Mutating a minibinder against a Chitinophagaceae DinB family protein

This site on a DinB family protein from Chitinophagaceae sets a polar cluster of histidines beside aromatic and aliphatic side chains, with charged loops around the edge. A binder has to cover the oily surface without stranding polar groups beneath it. Nothing here is measured: all structures and effects are predictions.

Target sequence: MDHANKRTFLLGQFVPLLQQIPSDTLPHWGKMTLQQMTEHFSDYVRLAAGKIVPKEMVTPPSQLPQMLAFLESEKPFRENTPNPLMPEVPAPVRNRSIAEAFAELQGALDQFDATFAANPHLTTLNPFFGDLNFQQNVQLLYKHATHHLRQFGVTIG

Starting binder, a three-helix design: SEEERRRIRELIRRAAEFGTLTARMFLEMFGLIFSSNPDFSLEVEIQFLERMVEILRRERERARQ

This is the structural model for those sequences.
Amino acid sequence: MDHANKRTFLLGQFVPLLQQIPSDTLPHWGKMTLQQMTEHFSDYVRLAAGKIVPKEMVTPPSQLPQMLAFLESEKPFRENTPNPLMPEVPAPVRNRSIAEAFAELQGALDQFDATFAANPHLTTLNPFFGDLNFQQNVQLLYKHATHHLRQFGVTIG
Amino acid sequence: SEEERRRIRELIRRAAEFGTLTARMFLEMFGLIFSSNPDFSLEVEIQFLERMVEILRRERERARQ
């Protein structure tokens, strides 16, 4: 799937797909509820839009080429893998309802798109992948979105 | 070494105890990347983990203020 189709998926299809998942659906792995995941993803969208700015790079400079190669590949994030570094208790929800969390996510996605439309040459800093342009941010968000859809039992492509 | 990786992971777990937003985002993305890309050597993973320890200690300090 090319980057234009991935953008269209993120802006027009992702939230509708989440809305079709029963709100009490348990994740296939991990501990987040659907609402917790939705709010979690909104934060990554804000990072991609430059609204959350990391203070430091995690990736050593010598490893950036390998990181970017993974990002540019169509290799998905691996599912059903425990992450022993994650806290046992997910972050508490901030919206009163899951419907408000979906609205927040759609708003964040629209703002991400508008930010890059207003400045097509903009890059935004990712602590693992470095300064990313629009297409690279779309690619990363797509990998992450499809990962979480699989987490809740929805397979795309 | 595997023992070195285990020790650093425990330090990260303790440093992430207070769970700031930035810390949670970094921990999830680290896990996704390294579980999804087996081509990274143990030595490379340890380099990332050492960076994570330093970053999480600073995040924890900010959260205590």
């Amino acid at each position: 799937m090319d980057h234009a189709n991935k953008r269209t998926f993120l802006l027009g299809q992702f939230v509708p797909l989440l809305q079709q998942i029963p709100s009490d659906t348990l994740p296939h792995w991990g501990k987040m509820t659907l609402q917790q995941m939705t709010e979690h993803f909104s934060d990554y969208v804000r990072l991609a839009a430059g609204k959350i700015v990391p203070k430091e790079m995690v990736t050593p400079p010598s490893q950036l080429p390998q990181m970017l190669a993974f990002l540019e590949s169509e290799k998905p994030f691996r599912e059903n893998t425990p992450n022993p570094l994650m806290p046992e208790v997910p972050a508490p929800v901030r919206n009163r309802s899951i419907a408000e969390a979906f609205a927040e996510l759609q708003g964040a996605l629209d703002q991400f798109d508008a930010t890059f439309a207003a400045n097509p040459h903009l890059t935004t800093l990712n602590p693992f992948f470095g300064d990313l342009n629009f297409q690279q941010n779309v690619q990363l968000l797509y990998k992450h979105a499809t990962h979480h859809l699989r987490q809740f039992g929805v397979t795309i492509g | 070494s595997e023992e070195e990786r285990r020790r650093i992971r425990e330090l990260i777990r303790r440093a992430a105890e207070f769970g700031t937003l930035t810390a949670r985002m970094f921990l999830e993305m680290f896990g996704l990347i390294f579980s999804s890309n087996p081509d990274f050597s143990l030595e490379v993973e340890i380099q990332f983990l050492e960076r994570m320890v330093e970053i999480l200690r600073r995040e924890r300090e900010r959260a205590r203020q």

Every mutation is in the binder, and each mutant is compared with the parent, the best design so far.

R9K/Q47K changes R9 in helix 1, which rests on target L85, and Q47 in helix 3, which grazes target P60. Predicted binding is on par with the parent's, and the parent stays. The lysines keep the same contacts, probably because their aliphatic stems serve just as well.

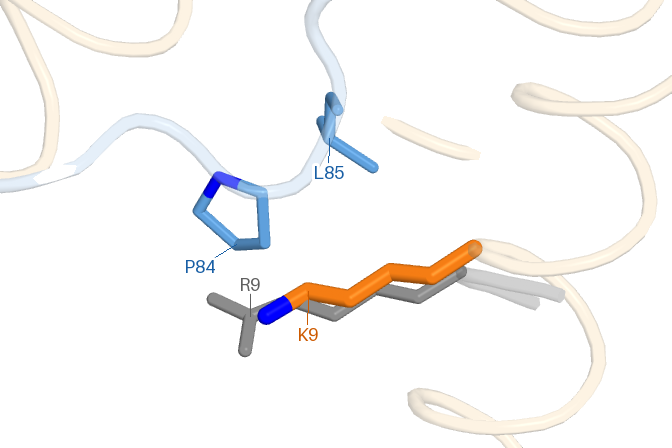
R9K near target P84 and L85, with the old side chain gray, the new one orange and target residues blue. Dashes in these pictures mark polar contacts in a single prediction; the text counts only contacts that most of the models share.

E28D/S35E/S36D alters helix 2. E28 hydrogen-bonds to target H40, Y44, H144 and H148, while S35 and S36 bond to target R78. Next to the parent, this mutant is predicted to bind equally well, and it is not kept. The shorter D28 loses target H144 and H148, but new binder contacts with target F77 and R78 may compensate.

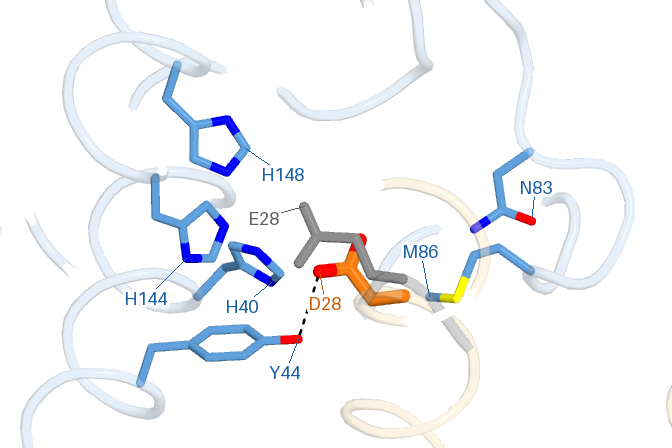
E28D among target H40, Y44, H144 and H148.

R9H/M29K/S36D/P38Y replaces R9, on target L85; M29, on target Y44 and F128; S36, on target F70 and F77; and loop residue P38, which brushes target K75 and R78. Predicted binding falls sharply, and no reliable pose emerges. Lysine in an aromatic patch is a plausible cause, though the other mutations may contribute.

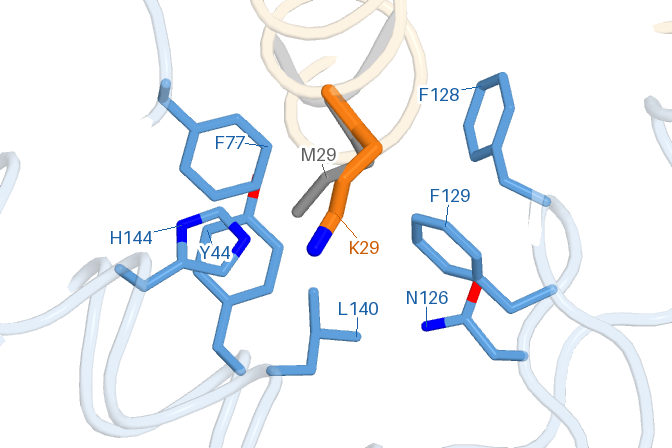
M29K with target Y44, F128 and F129.

F26L/S35G/N37M changes F26, on target P54, V58 and P127; S35, whose backbone bonds to target R78; and loop residue N37, which skims target Q66, F70 and K75. Here the mutations raise predicted binding, and the mutant becomes the parent. L26 lies against target P127 and F128, and G35 makes little contact. M37 settles onto target Q66, M67 and F70, so added nonpolar coverage may explain the gain.

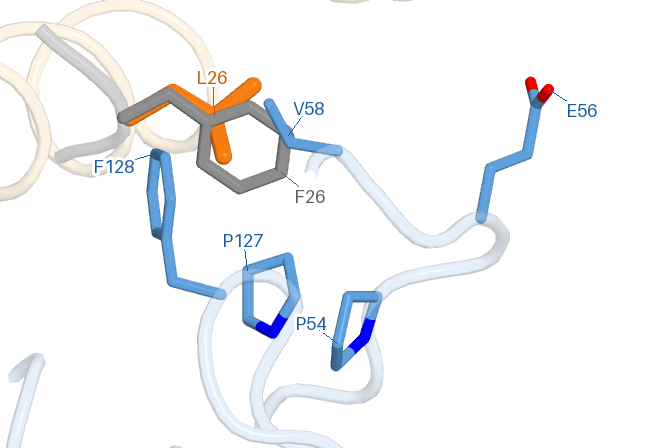
F26L beside target V58, P127 and F128.

R9V/L26A/G35M replaces R9, on target L85; L26, on target P127 and F128; and G35, near target R78 and T81. The mutant's modelled binding is weaker than the parent's. M35 gains packing on target R78, T81 and N83, but A26 loses target P127, and binder R24 leaves target P87, V89 and A91. These losses may outweigh the gain.

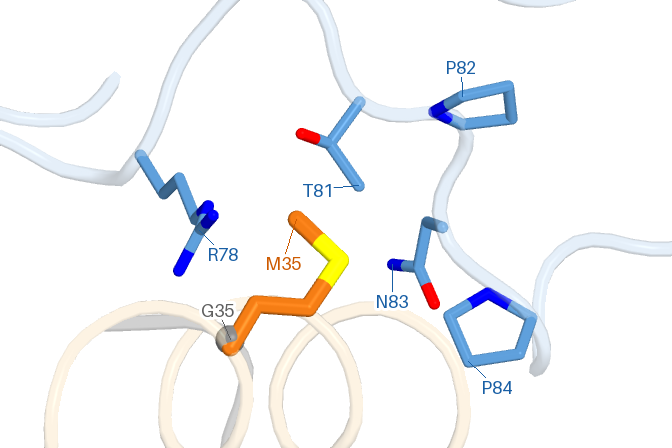
G35M near target R78, T81 and N83.

F40V/Q47E changes loop residue F40, on target Q63, Q66 and M67, and Q47, on target P60. The mutant is predicted to bind about as well as the parent, which stays. E47 still meets target P60, while V40 only brushes target Q66, suggesting that the ring is dispensable.

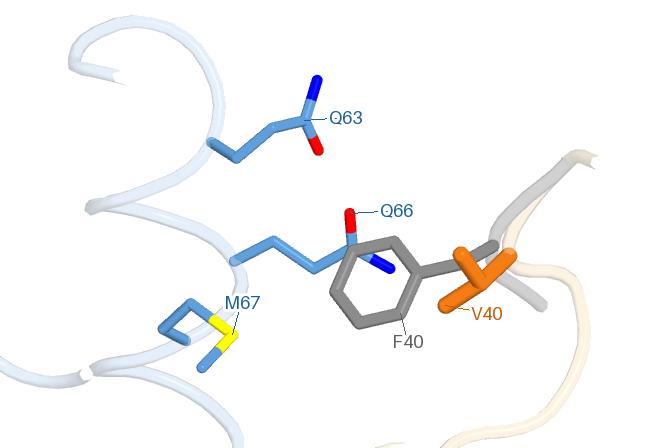
F40V with target Q63, Q66 and M67.

I12R/V44I changes I12 in helix 1, on target L85, and V44 in helix 3, on target Q63. With these applied, predicted binding goes up greatly, giving a new parent. Both residues keep their partners, while binder L26 and M52 pick up target V58 and F128, respectively. The helices may seat more snugly, but the contacts do not explain so large a gain.

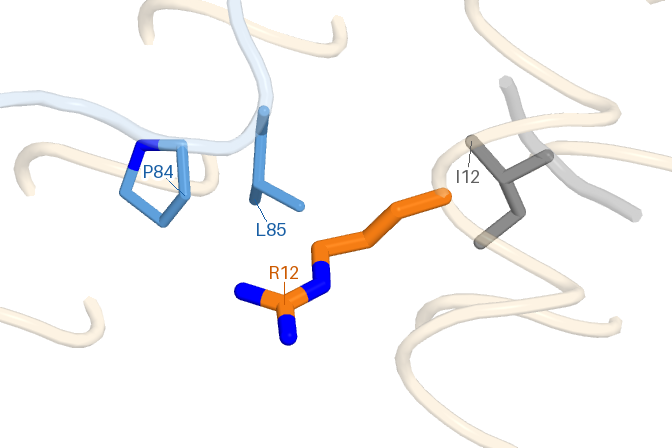
I12R near target P84 and L85, with the old binder laid onto the new pose.

L27I/F48L alters L27, on target L85, and F48, which spans target V58, T59, P60, Q63, M67 and F128. Here the pair lowers predicted binding. I27 adds target M86, but L48 retains only target V58 and P60. Leucine is probably too small to bridge the surface that the ring covers.

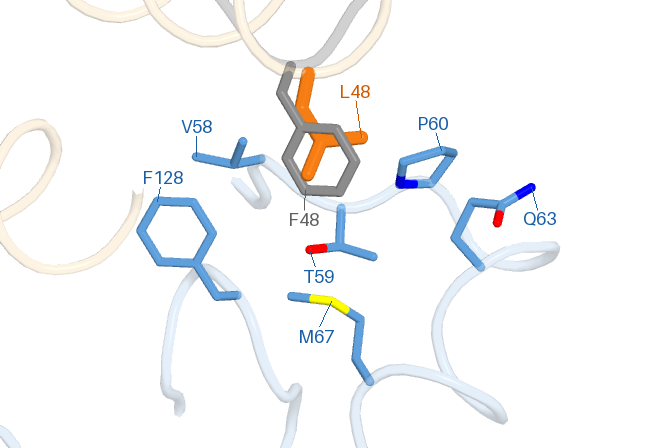
F48L among target V58, P60, M67 and F128.

R12L/L27E/I33F replaces R12 and L27, both on target L85, and I33, on target M67, F128 and F129. Modelled binding is far weaker than the parent's. L12 and E27 still touch target L85, while F33 loses target F129. A carboxylate against leucine may be costly, as may the altered fit at binder position 33.

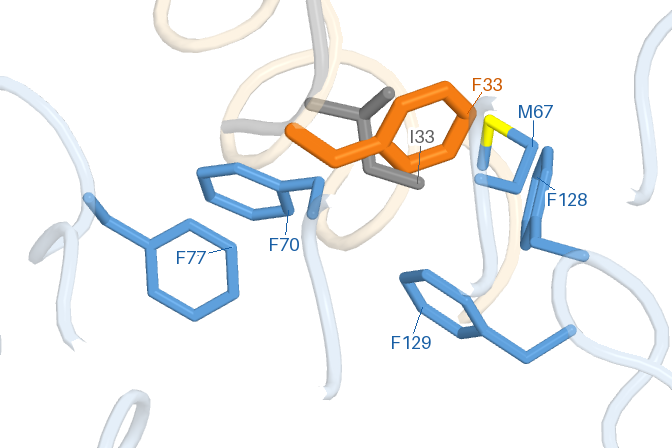
I33F with target M67, F128 and F129.

M25R/M29K/M37F/R51Q changes M25, on target D43, Y44 and L47; M29, on target Y44, F128, L140 and H144; M37, on target Q66, M67 and F70; and R51, which bonds to the backbone of target M57 and V58. Next to the parent, the mutant is predicted to bind worse. R25 forms a salt bridge with target D43 but abandons target Y44 and L47. K29 loses target L140 and H144, Q51 loses the bond to target V58, and F37 keeps the old partners. The salt bridge probably cannot repay the lost nonpolar packing.

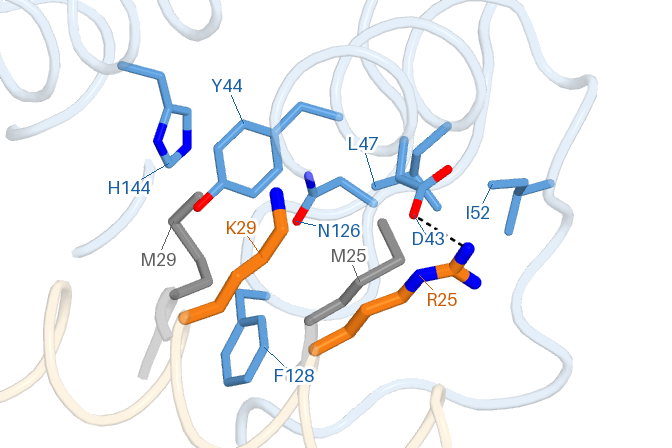
M25R and M29K near target D43, Y44, L47 and F128.

E28Y/I33W/R51I replaces E28, in the target's histidine cluster; I33, on target M67, F128 and F129; and R51, bonded to the target backbone. With these applied, predicted binding stays flat, and the parent is retained. Y28 and I51 trade hydrogen bonds for packing, while W33 keeps the old partners and adds target F77. Extra coverage may offset the lost bonds, and bulk alone seems acceptable at binder position 33.

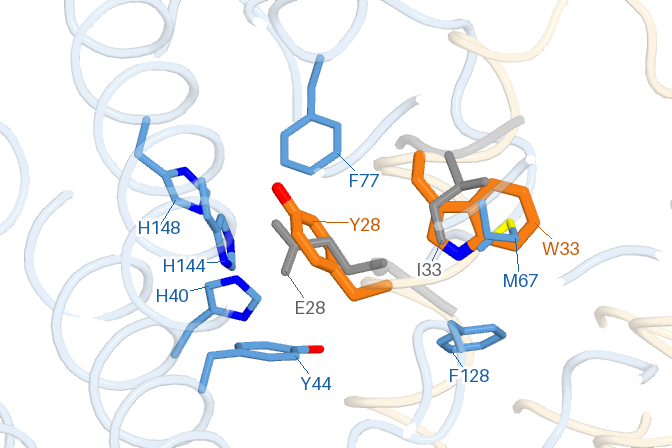
E28Y and I33W with target H40, Y44, F77 and F128.

R24E/L49Q changes R24, on target P87 and A91, and L49, which has no lasting target contact. Here predicted binding drops steeply. E24 meets target M32 and bonds to the backbone of target A91, while binder R12, L21 and L26 lose partners, suggesting a shifted pose. The charge reversal could be responsible, or Q49 could loosen the binder's own core.

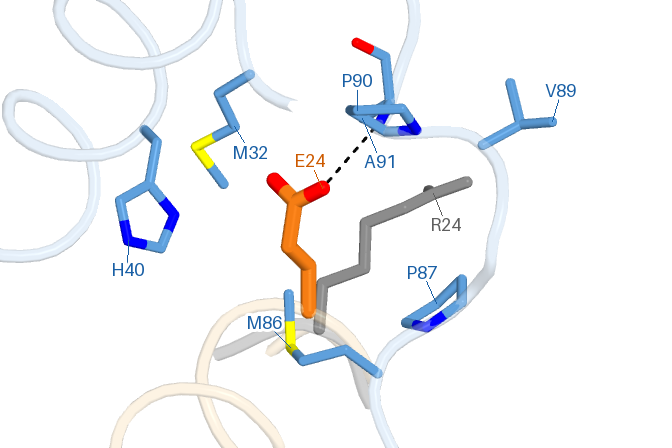
R24E near target M32, P87 and A91.

F40V/E45Q/Q47E/R57E changes F40, on target Q66 and M67; Q47, which grazes target P60; and E45 and R57, neither in steady contact. Modelled binding is stronger than the parent's, and this mutant takes its place. V40 barely reaches the target, E47 lies on target P60, and binder R62 gains a salt bridge with target E56. Since F40V/Q47E was neutral in an earlier parent, the other mutations may help indirectly, though the contacts leave this open.

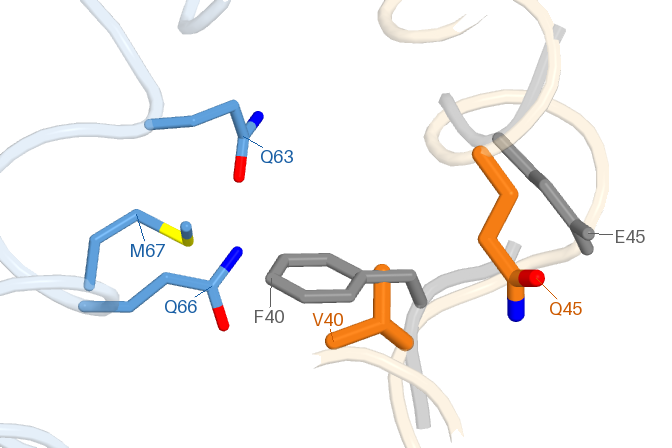
F40V and E45Q, with target Q63, Q66 and M67.

E4Q/L26F alters E4, away from the interface, and L26, on target V58, P127 and F128. The mutant is predicted to bind as well as the parent, which stays. F26 has the same partners as leucine. Either seems to fit, which hints that the earlier F26L/S35G/N37M gain came from its other mutations.

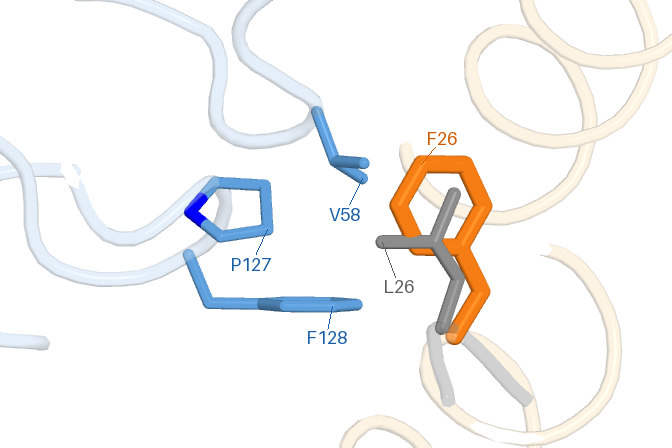
L26F beside target V58, P127 and F128.

M25G/L26V/E47S/R58K shortens M25, on target D43, Y44 and L47; L26, on target V58, P127 and F128; E47, on target P60; and R58, paired with target E56. With these applied, predicted binding goes far down. K58 keeps the salt bridge, but G25 retains only a backbone bond to target Y44, V26 reaches only target F128, and S47 hardly meets target P60. The smaller residues probably leave gaps, and glycine may also weaken helix 2.

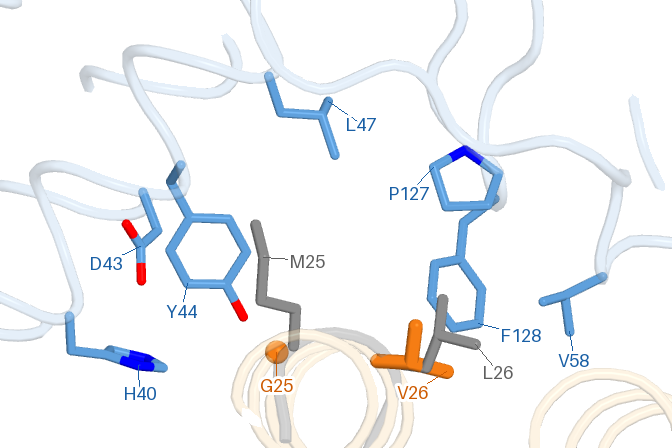
M25G and L26V with target D43, Y44, L47 and F128.

G31E/R62M changes G31, which has no steady contact, and R62, which touches target K55 and pairs with target E56. Here predicted binding holds steady, and the parent remains. E31 skims target N80 and M86, and M62 gives up the salt bridge, which may be too exposed to matter much.

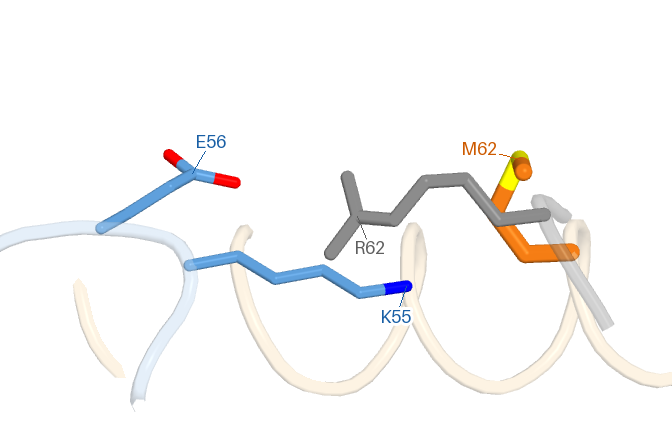
R62M near target K55 and E56.

The best design carries I12R/F26L/S35G/N37M/F40V/V44I/E45Q/Q47E/R57E. It has a confidently modelled interface and is predicted to bind far better than the start.

Final binder: SEEERRRIRELRRRAAEFGTLTARMLLEMFGLIFGSMPDVSLEIQIEFLERMVEILERERERARQ

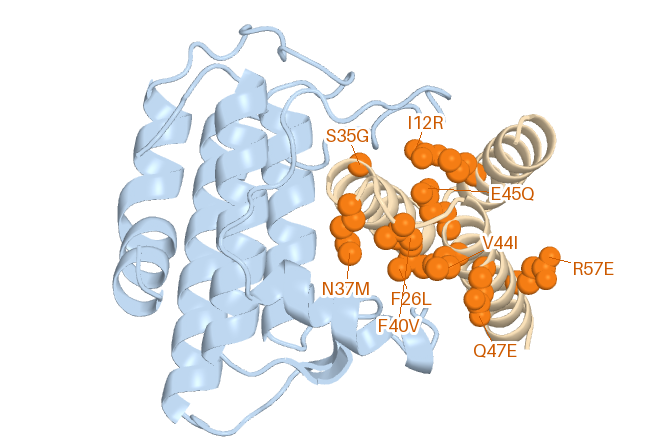
The final complex, with the target pale blue, the binder pale orange and side chains that differ from the start as orange spheres.

The predictions favor broad nonpolar coverage from binder helices 2 and 3, although every mutant combines changes, so single-position preferences are inferences. Binder positions 25 and 29 favor methionine around target Y44, position 26 leucine or phenylalanine by target P127 and F128, and position 48 an aromatic ring reaching from target V58 to F128. Isoleucine or tryptophan suits binder position 33, and methionine at 37 covers target F70. The largest gain comes with binder R12 and I44 together.

Polar contacts look more negotiable. Binder E28 matches the target's histidines, R51 its loop backbone and R62 its E56, yet each can be replaced in some combination without predicted loss. The predictions argue against charge at binder positions 25, 27 and 29, smaller residues at 25, 26 and 48, and the R24E/L49Q pair.